Student: The target is small ribosomal subunit protein bS6 from Desulforudis audaxviator, with this sequence: MRQYEVMYILKPDLEDEESTQLIEKFSKIITDRDGEITELNRWGKRRLAYEIKDYREGHYVVMKCRAEHAAAQELDRVFRITDGLLRHMIIRED

The starting minibinder, 65 residues long, is: SREEELENAGMAFEYYVEEFLRSPGVDLRLVARIRHYYRLLVDDPKLRDFVERSFREFERALAAR

Where does it sit?

Tutor: Every structure and binding outcome here is a computational prediction, not a measurement. The binder's first helix lies across the target's strands, with binder Met11 against target Met7, Ile9, Arg87, His88 and Met89. Its third helix meets a target loop carrying Ala49 and Tyr50.

Student: Starting with edits to that binder, should p.Asn8Ser with p.Arg22Lys be avoided?

Tutor: Not necessarily; the pair is predicted to be neutral, and the start remains the current lead. Both original first-helix residues only graze the target. The variant cannot be placed reliably, so its contacts are unknown.

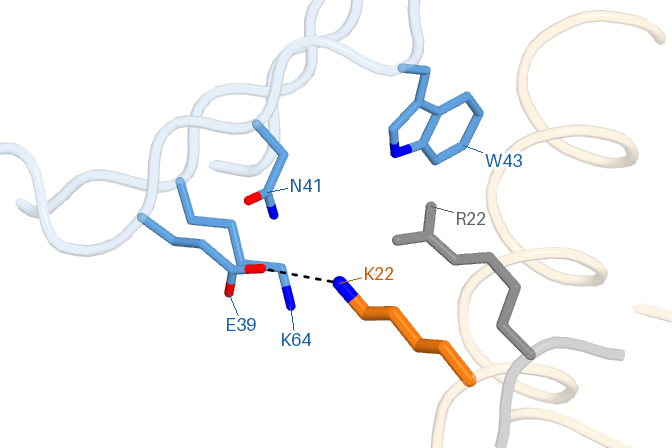
Binder edit p.Arg22Lys, old side chain gray and new orange, with target Asn41, Trp43 and Lys64 in blue. Throughout, dashed lines are the polar contacts of just the one model drawn; the description keeps to bonds found in a majority of the models.

Student: Do p.Met11Trp, p.Tyr15Trp and p.Leu47Ser make the association less stable?

Tutor: Yes, it is modelled as less stable, with no dependable pose. Binder Tyr15, a turn from Met11, originally rests on target Glu5, Met7, Trp43 and Val62, and binder Leu47 on target Tyr50. Tryptophans may crowd the strands, while serine offers the loop little nonpolar surface.

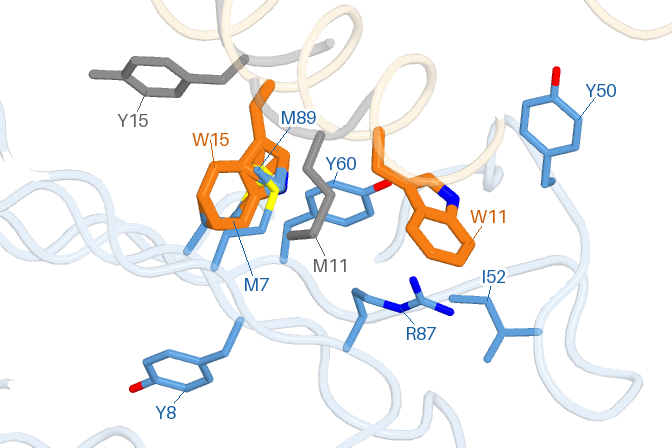
Edits p.Tyr15Trp and p.Met11Trp, with target Met7, Tyr60, Arg87 and Met89.

Student: Does p.Leu47Phe compromise binding relative to the current lead?

Tutor: No, predicted binding matches it, and the edit is not kept. Either side chain lies against target Tyr50 from the third helix, suggesting this spot accepts a ring as readily as leucine.

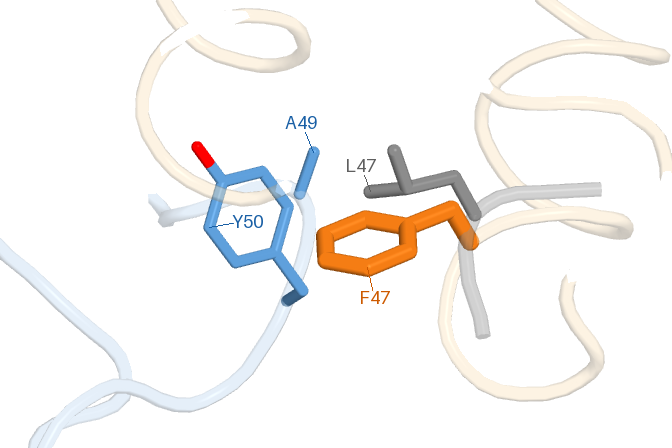
Edit p.Leu47Phe, with target Ala49 and Tyr50.

Student: If we swap in p.Phe50Glu, does the binder hold on any differently?

Tutor: Yes, it is expected to lose hold. Binder Phe50, in the third helix, covers target Ala49. A carboxylate probably suits that methyl group poorly, though the new pose is uncertain.

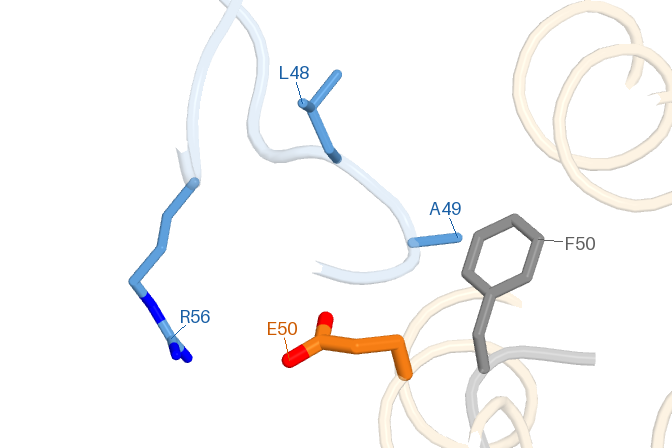
Edit p.Phe50Glu, with target Leu48, Ala49 and Arg56.

Student: Is my colleague right that combining p.Met11Trp, p.Ala12Arg and p.Glu14Ser weakens binding?

Tutor: Yes, the prediction agrees, and offers no trustworthy pose. Binder Ala12 hardly reaches the target, but Glu14 forms a salt bridge with target Arg46 and a hydrogen bond with target Tyr60. Serine may be too short for those, or tryptophan too large for Met11's place.

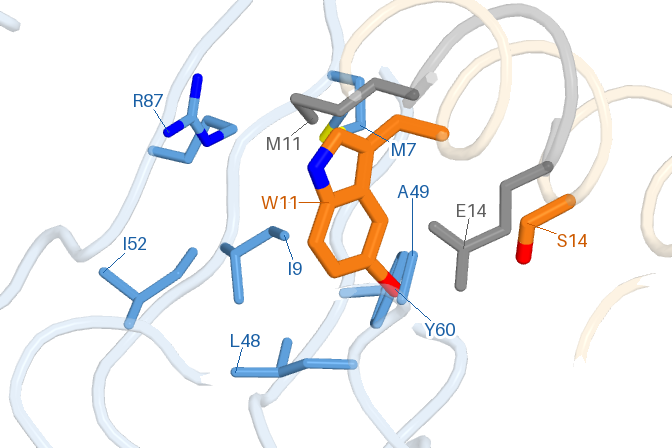
Edits p.Met11Trp and p.Glu14Ser, with target Met7, Ile9, Tyr60 and Arg87.

Student: Should p.Asn8Met with p.Tyr15Lys be avoided?

Tutor: Yes, predicted binding drops, and the placement is unclear. Lysine probably cannot reproduce binder Tyr15's ring packing, and might repel target Lys64, the tyrosine's hydrogen-bond partner. The methionine could also contribute.

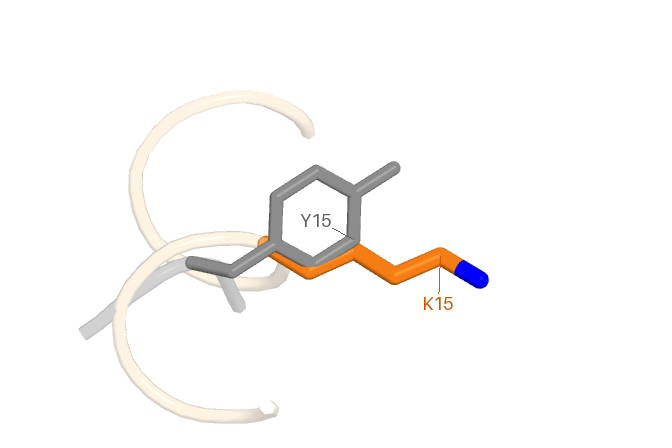
Edit p.Tyr15Lys, with the old binder laid onto the new pose and no target residue near enough to draw.

Student: Do p.Glu7Leu, p.Met11Leu and p.Leu47Glu destabilize the association?

Tutor: Yes, computed stability falls, leaving no convincing pose. Binder Glu7 hydrogen-bonds to target Tyr50, and binder Leu47 leans on that tyrosine. Exchanging their polar and nonpolar characters may spoil both contacts, while leucine reshapes position 11.

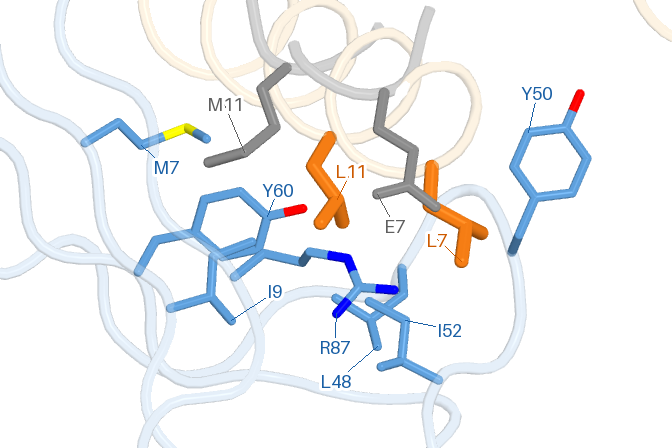
Edits p.Met11Leu and p.Glu7Leu, with target Met7, Ile9, Tyr50 and Arg87.

Student: Does p.Glu18Met compromise binding?

Tutor: No, it is a predicted improvement and becomes the current lead. This first-helix position loses its salt bridge to target Arg46 but still lies against target Trp43 and Arg46. Methionine plausibly suits the indole and the arginine's hydrocarbon stem. Binder Tyr16 also gains contact with target Ile91.

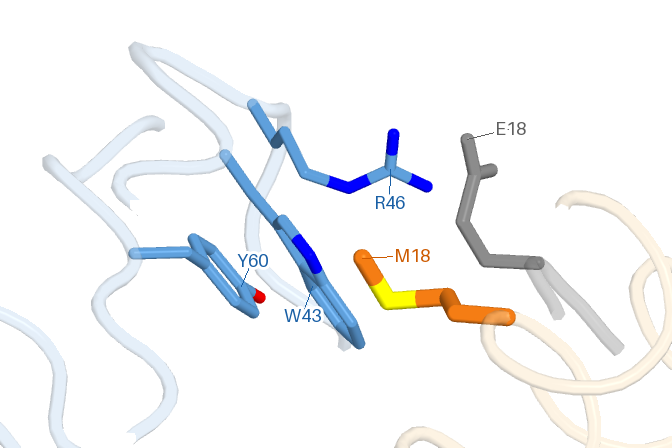
Edit p.Glu18Met, with target Trp43, Arg46 and Tyr60.

Student: With p.Met18Glu, p.Asp43Asn and p.Arg53Glu, does the binder hold on differently?

Tutor: Yes, its modelled hold loosens. Binder Glu18 and third-helix Glu53 form salt bridges with target Arg46 and Arg47 respectively, while binder loop position 43 makes no lasting contact. However, binder Glu4 loses its bridge to target Arg80, and binder Tyr16 leaves target Ile91. New charge pairs need not bring a net gain.

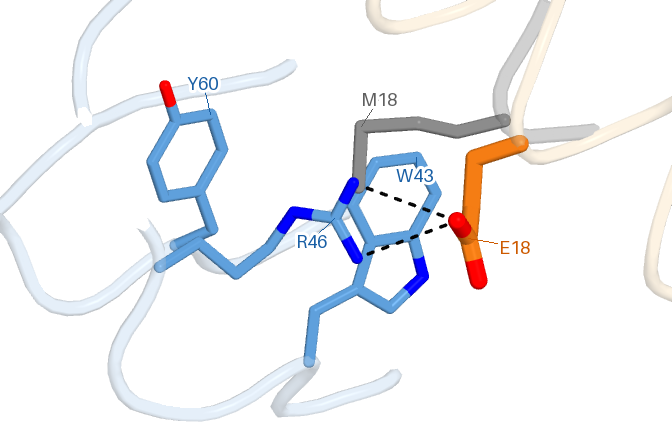
Edit p.Met18Glu, with target Trp43, Arg46 and Tyr60.

Student: My colleague thinks p.Met18Glu with p.Arg22Gly binds more poorly. Is that true?

Tutor: Yes, far more poorly in the prediction, with no reliable pose. Besides undoing the methionine's gain, this step removes binder Arg22's side chain, which rests on target Trp43. Glycine may also loosen the helix.

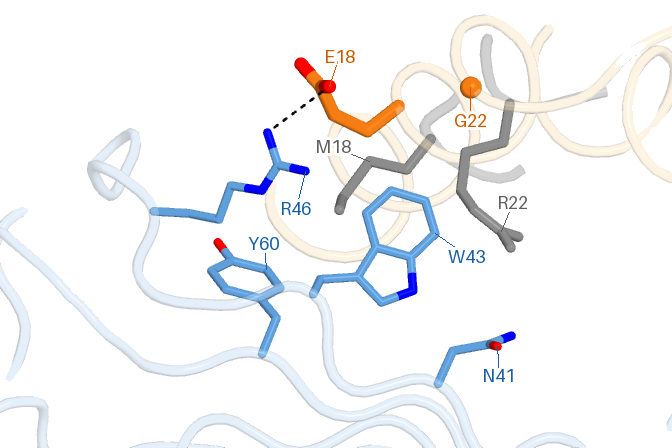
Edits p.Met18Glu and p.Arg22Gly, with target Asn41, Trp43 and Arg46.

Student: Should p.Glu7Tyr, p.Glu19Trp and p.Phe50Ala together be avoided?

Tutor: Yes, predicted binding drops sharply, and the geometry is unresolved. In the current lead, binder Glu7 and Glu19 pair with target Arg87 and Lys64 respectively. Both charges go, along with the ring covering target Ala49, so no single edit can be blamed.

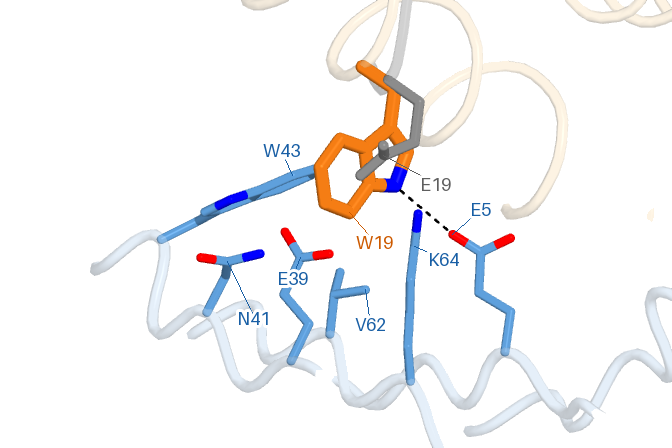
Edit p.Glu19Trp, with target Trp43, Val62 and Lys64.

Student: Do p.Asn8Arg and p.Met18Glu make the association less stable?

Tutor: No, it is modelled as more stable, and this becomes the current lead. Where binder Asn8 only brushes target His88, Arg8 forms a salt bridge with Asp76 on a target helix, despite target Arg80 nearby. Binder Glu18 again pairs with target Arg46. Only Arg8 now differs from the start, so it earns the credit.

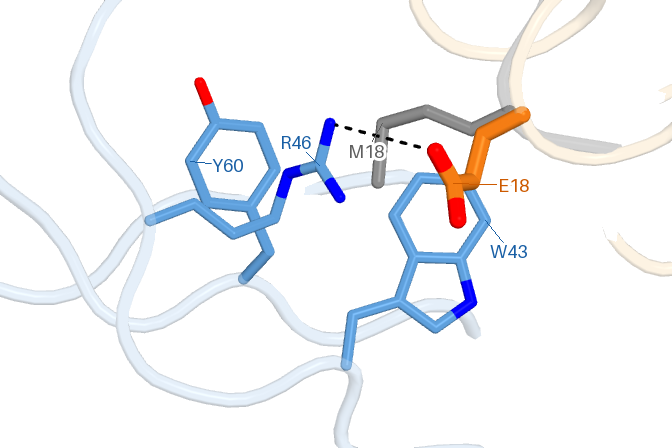
Edit p.Met18Glu, with target Trp43, Arg46 and Tyr60.

Student: Do p.Met11Leu, p.Glu18Asp and p.Lys46Met compromise binding?

Tutor: Yes, severely, says the prediction, and no clear pose emerges. Branched leucine may fit Met11's place poorly, aspartate may fall short of target Arg46, and replacing binder Lys46 may disturb its contact with target Tyr50.

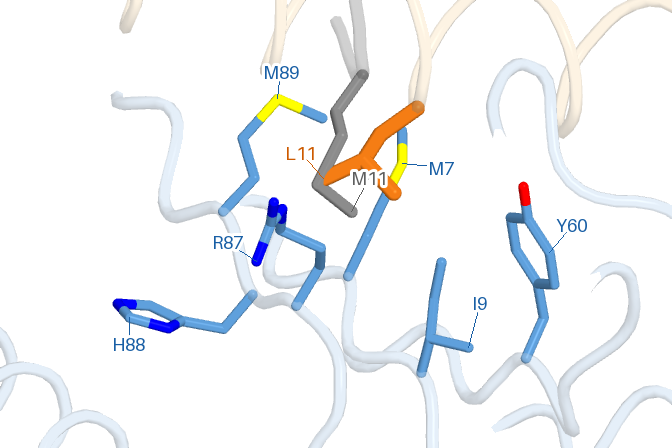
Edit p.Met11Leu, with target Met7, Ile9 and Met89.

Student: If we swap in p.Leu47Met, does the hold change?

Tutor: Yes, it is predicted to weaken. Methionine touches target Ala49 as well as Tyr50, but binder Arg8 loses its bridge to target Asp76, and binder Glu14 its hydrogen bond to target Tyr60. A change at the loop seems to shift the first helix.

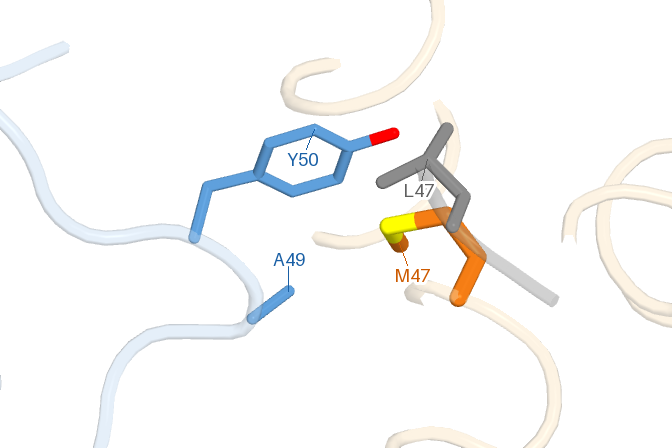
Edit p.Leu47Met, with target Ala49 and Tyr50.

Student: My colleague expects poorer binding from p.Glu19Met, p.Asp44Val and p.Leu47Phe. What is your opinion?

Tutor: It is predicted to bind more strongly, and all three enter the current lead. Binder position 19 gives up its salt bridge with target Lys64, and the methionine only skims target Trp43 and Lys64. Binder loop position 44 has no stable contact either way, and Phe47 keeps leucine's contact with target Tyr50. These contacts do not explain the gain.

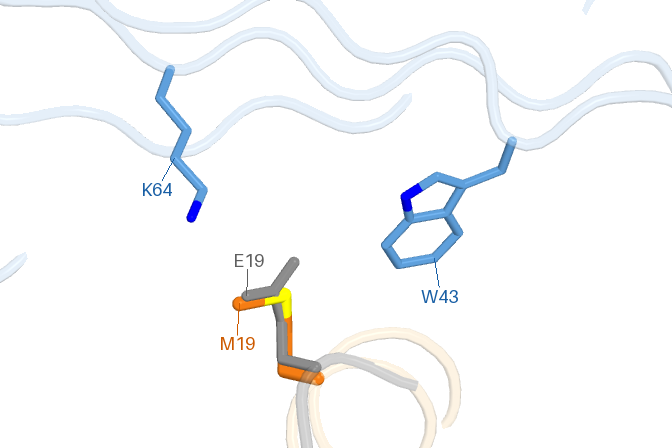
Edit p.Glu19Met, with target Trp43 and Lys64.

Student: Should p.Arg8Glu, p.Met11Phe and p.Glu18Gln together be avoided?

Tutor: Yes, computed binding falls steeply. Binder Glu8 cannot keep the bridge to target Asp76. Binder Phe11 leaves target His88 and Met89 and reaches target Ala49, Tyr50 and Ile52, while binder Gln18 hydrogen-bonds to target Arg46 without pairing charges. Each may contribute.

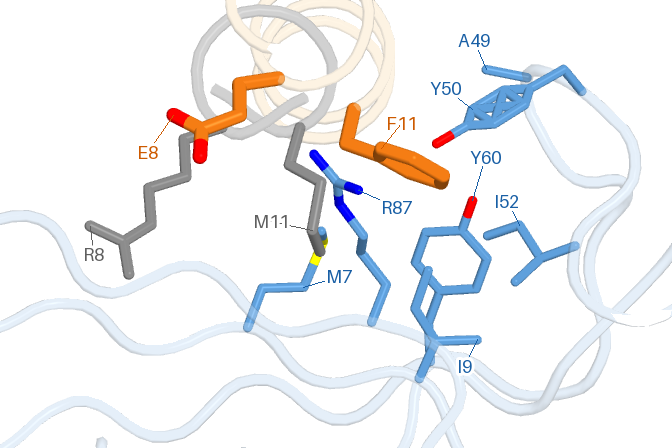
Edits p.Met11Phe and p.Arg8Glu, with target Met7, Ile9, Tyr50 and Arg87.

Student: Do p.Met11Leu and p.Arg22Met make the association less stable?

Tutor: Yes, predicted stability declines. Binder Leu11 keeps methionine's other partners but misses target Ile9, perhaps for lack of reach. Binder Met22 still rests on target Trp43, though its effect cannot be separated.

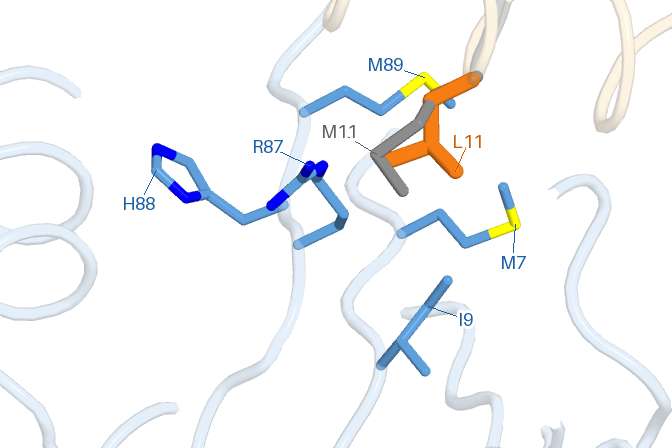
Edit p.Met11Leu, with target Met7, Ile9, His88 and Met89.

Student: Does p.Phe50Met compromise binding?

Tutor: No, it matches the current lead in the model, and is not carried forward. Methionine covers target Ala49 as phenylalanine does. Given glutamate's poorer result, nonpolar character seems to matter more than a ring.

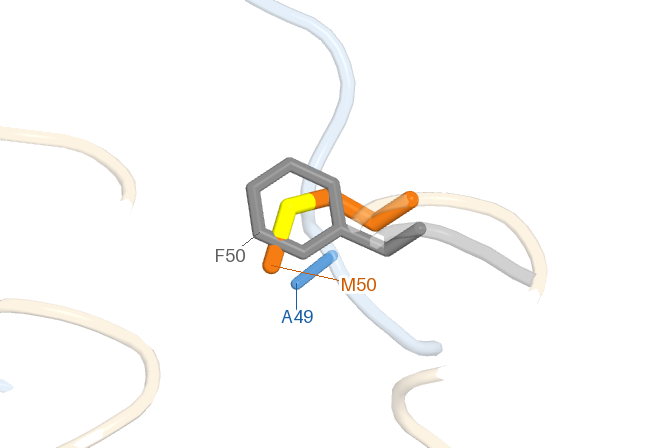
Edit p.Phe50Met, with target Ala49.

Student: With p.Glu7Asp, p.Glu14Tyr and p.Arg22Phe, does the binder hold on differently?

Tutor: Yes, its expected hold is far weaker, with no credible placement. Aspartate may not reach target Arg87 as binder Glu7 does, and the new rings may fit poorly where binder Glu14 meets target Tyr60 and binder Arg22 meets target Trp43.

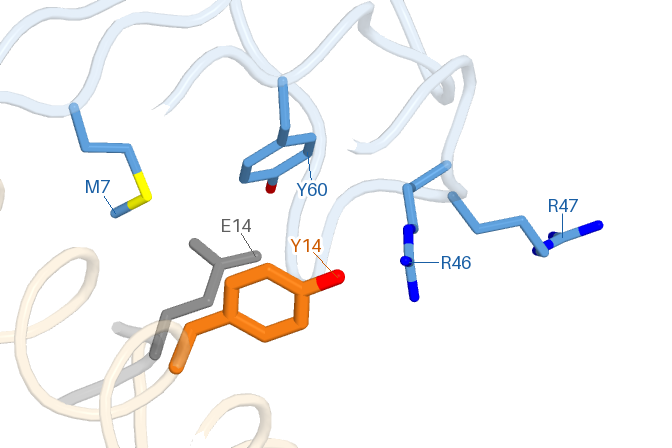
Edit p.Glu14Tyr, with target Met7, Arg46, Arg47 and Tyr60.

Student: Which design is best overall?

Tutor: The one carrying p.Asn8Arg, p.Glu19Met, p.Asp44Val and p.Leu47Phe. It is predicted to bind far better than the start, with moderate confidence in its interface: SREEELERAGMAFEYYVEMFLRSPGVDLRLVARIRHYYRLLVDVPKFRDFVERSFREFERALAAR

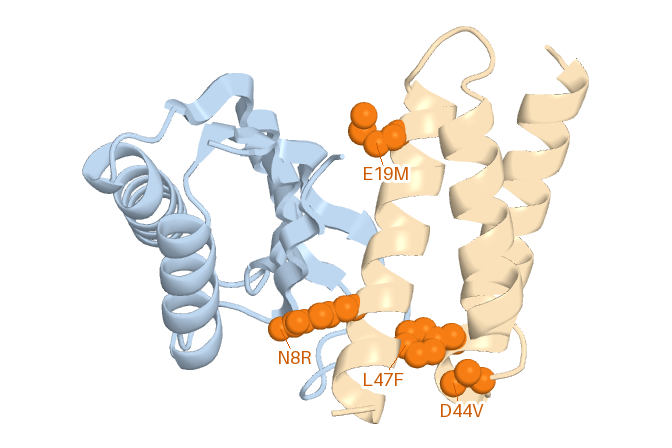
The final complex, target pale blue and binder pale orange, with side chains that differ from the start as orange spheres.

Student: So what does this target want from a binder?

Tutor: The predictions favor a first helix with a nonpolar center: flexible Met11 against target Met7, Ile9 and Met89, and aromatic Tyr15 against target Trp43 and Val62. Around it they favor long charged side chains, most clearly Arg8 facing target Asp76. Binder Glu4, Glu7 and Glu14 meet target Arg80, Arg87 and Tyr60 respectively. Binder position 18 takes glutamate or methionine beside target Trp43 and Arg46, with methionine ahead in the only direct comparison. Against the target's loop, they favor leucine or phenylalanine at binder position 47, and phenylalanine or methionine at 50.

They disfavor methionine at binder position 47 and glutamate at 50, and probably glycine at 22. Every step replacing binder Glu7, Met11, Glu14 or Tyr15 also lowers predicted binding, though always alongside other edits, so the case for each is less certain.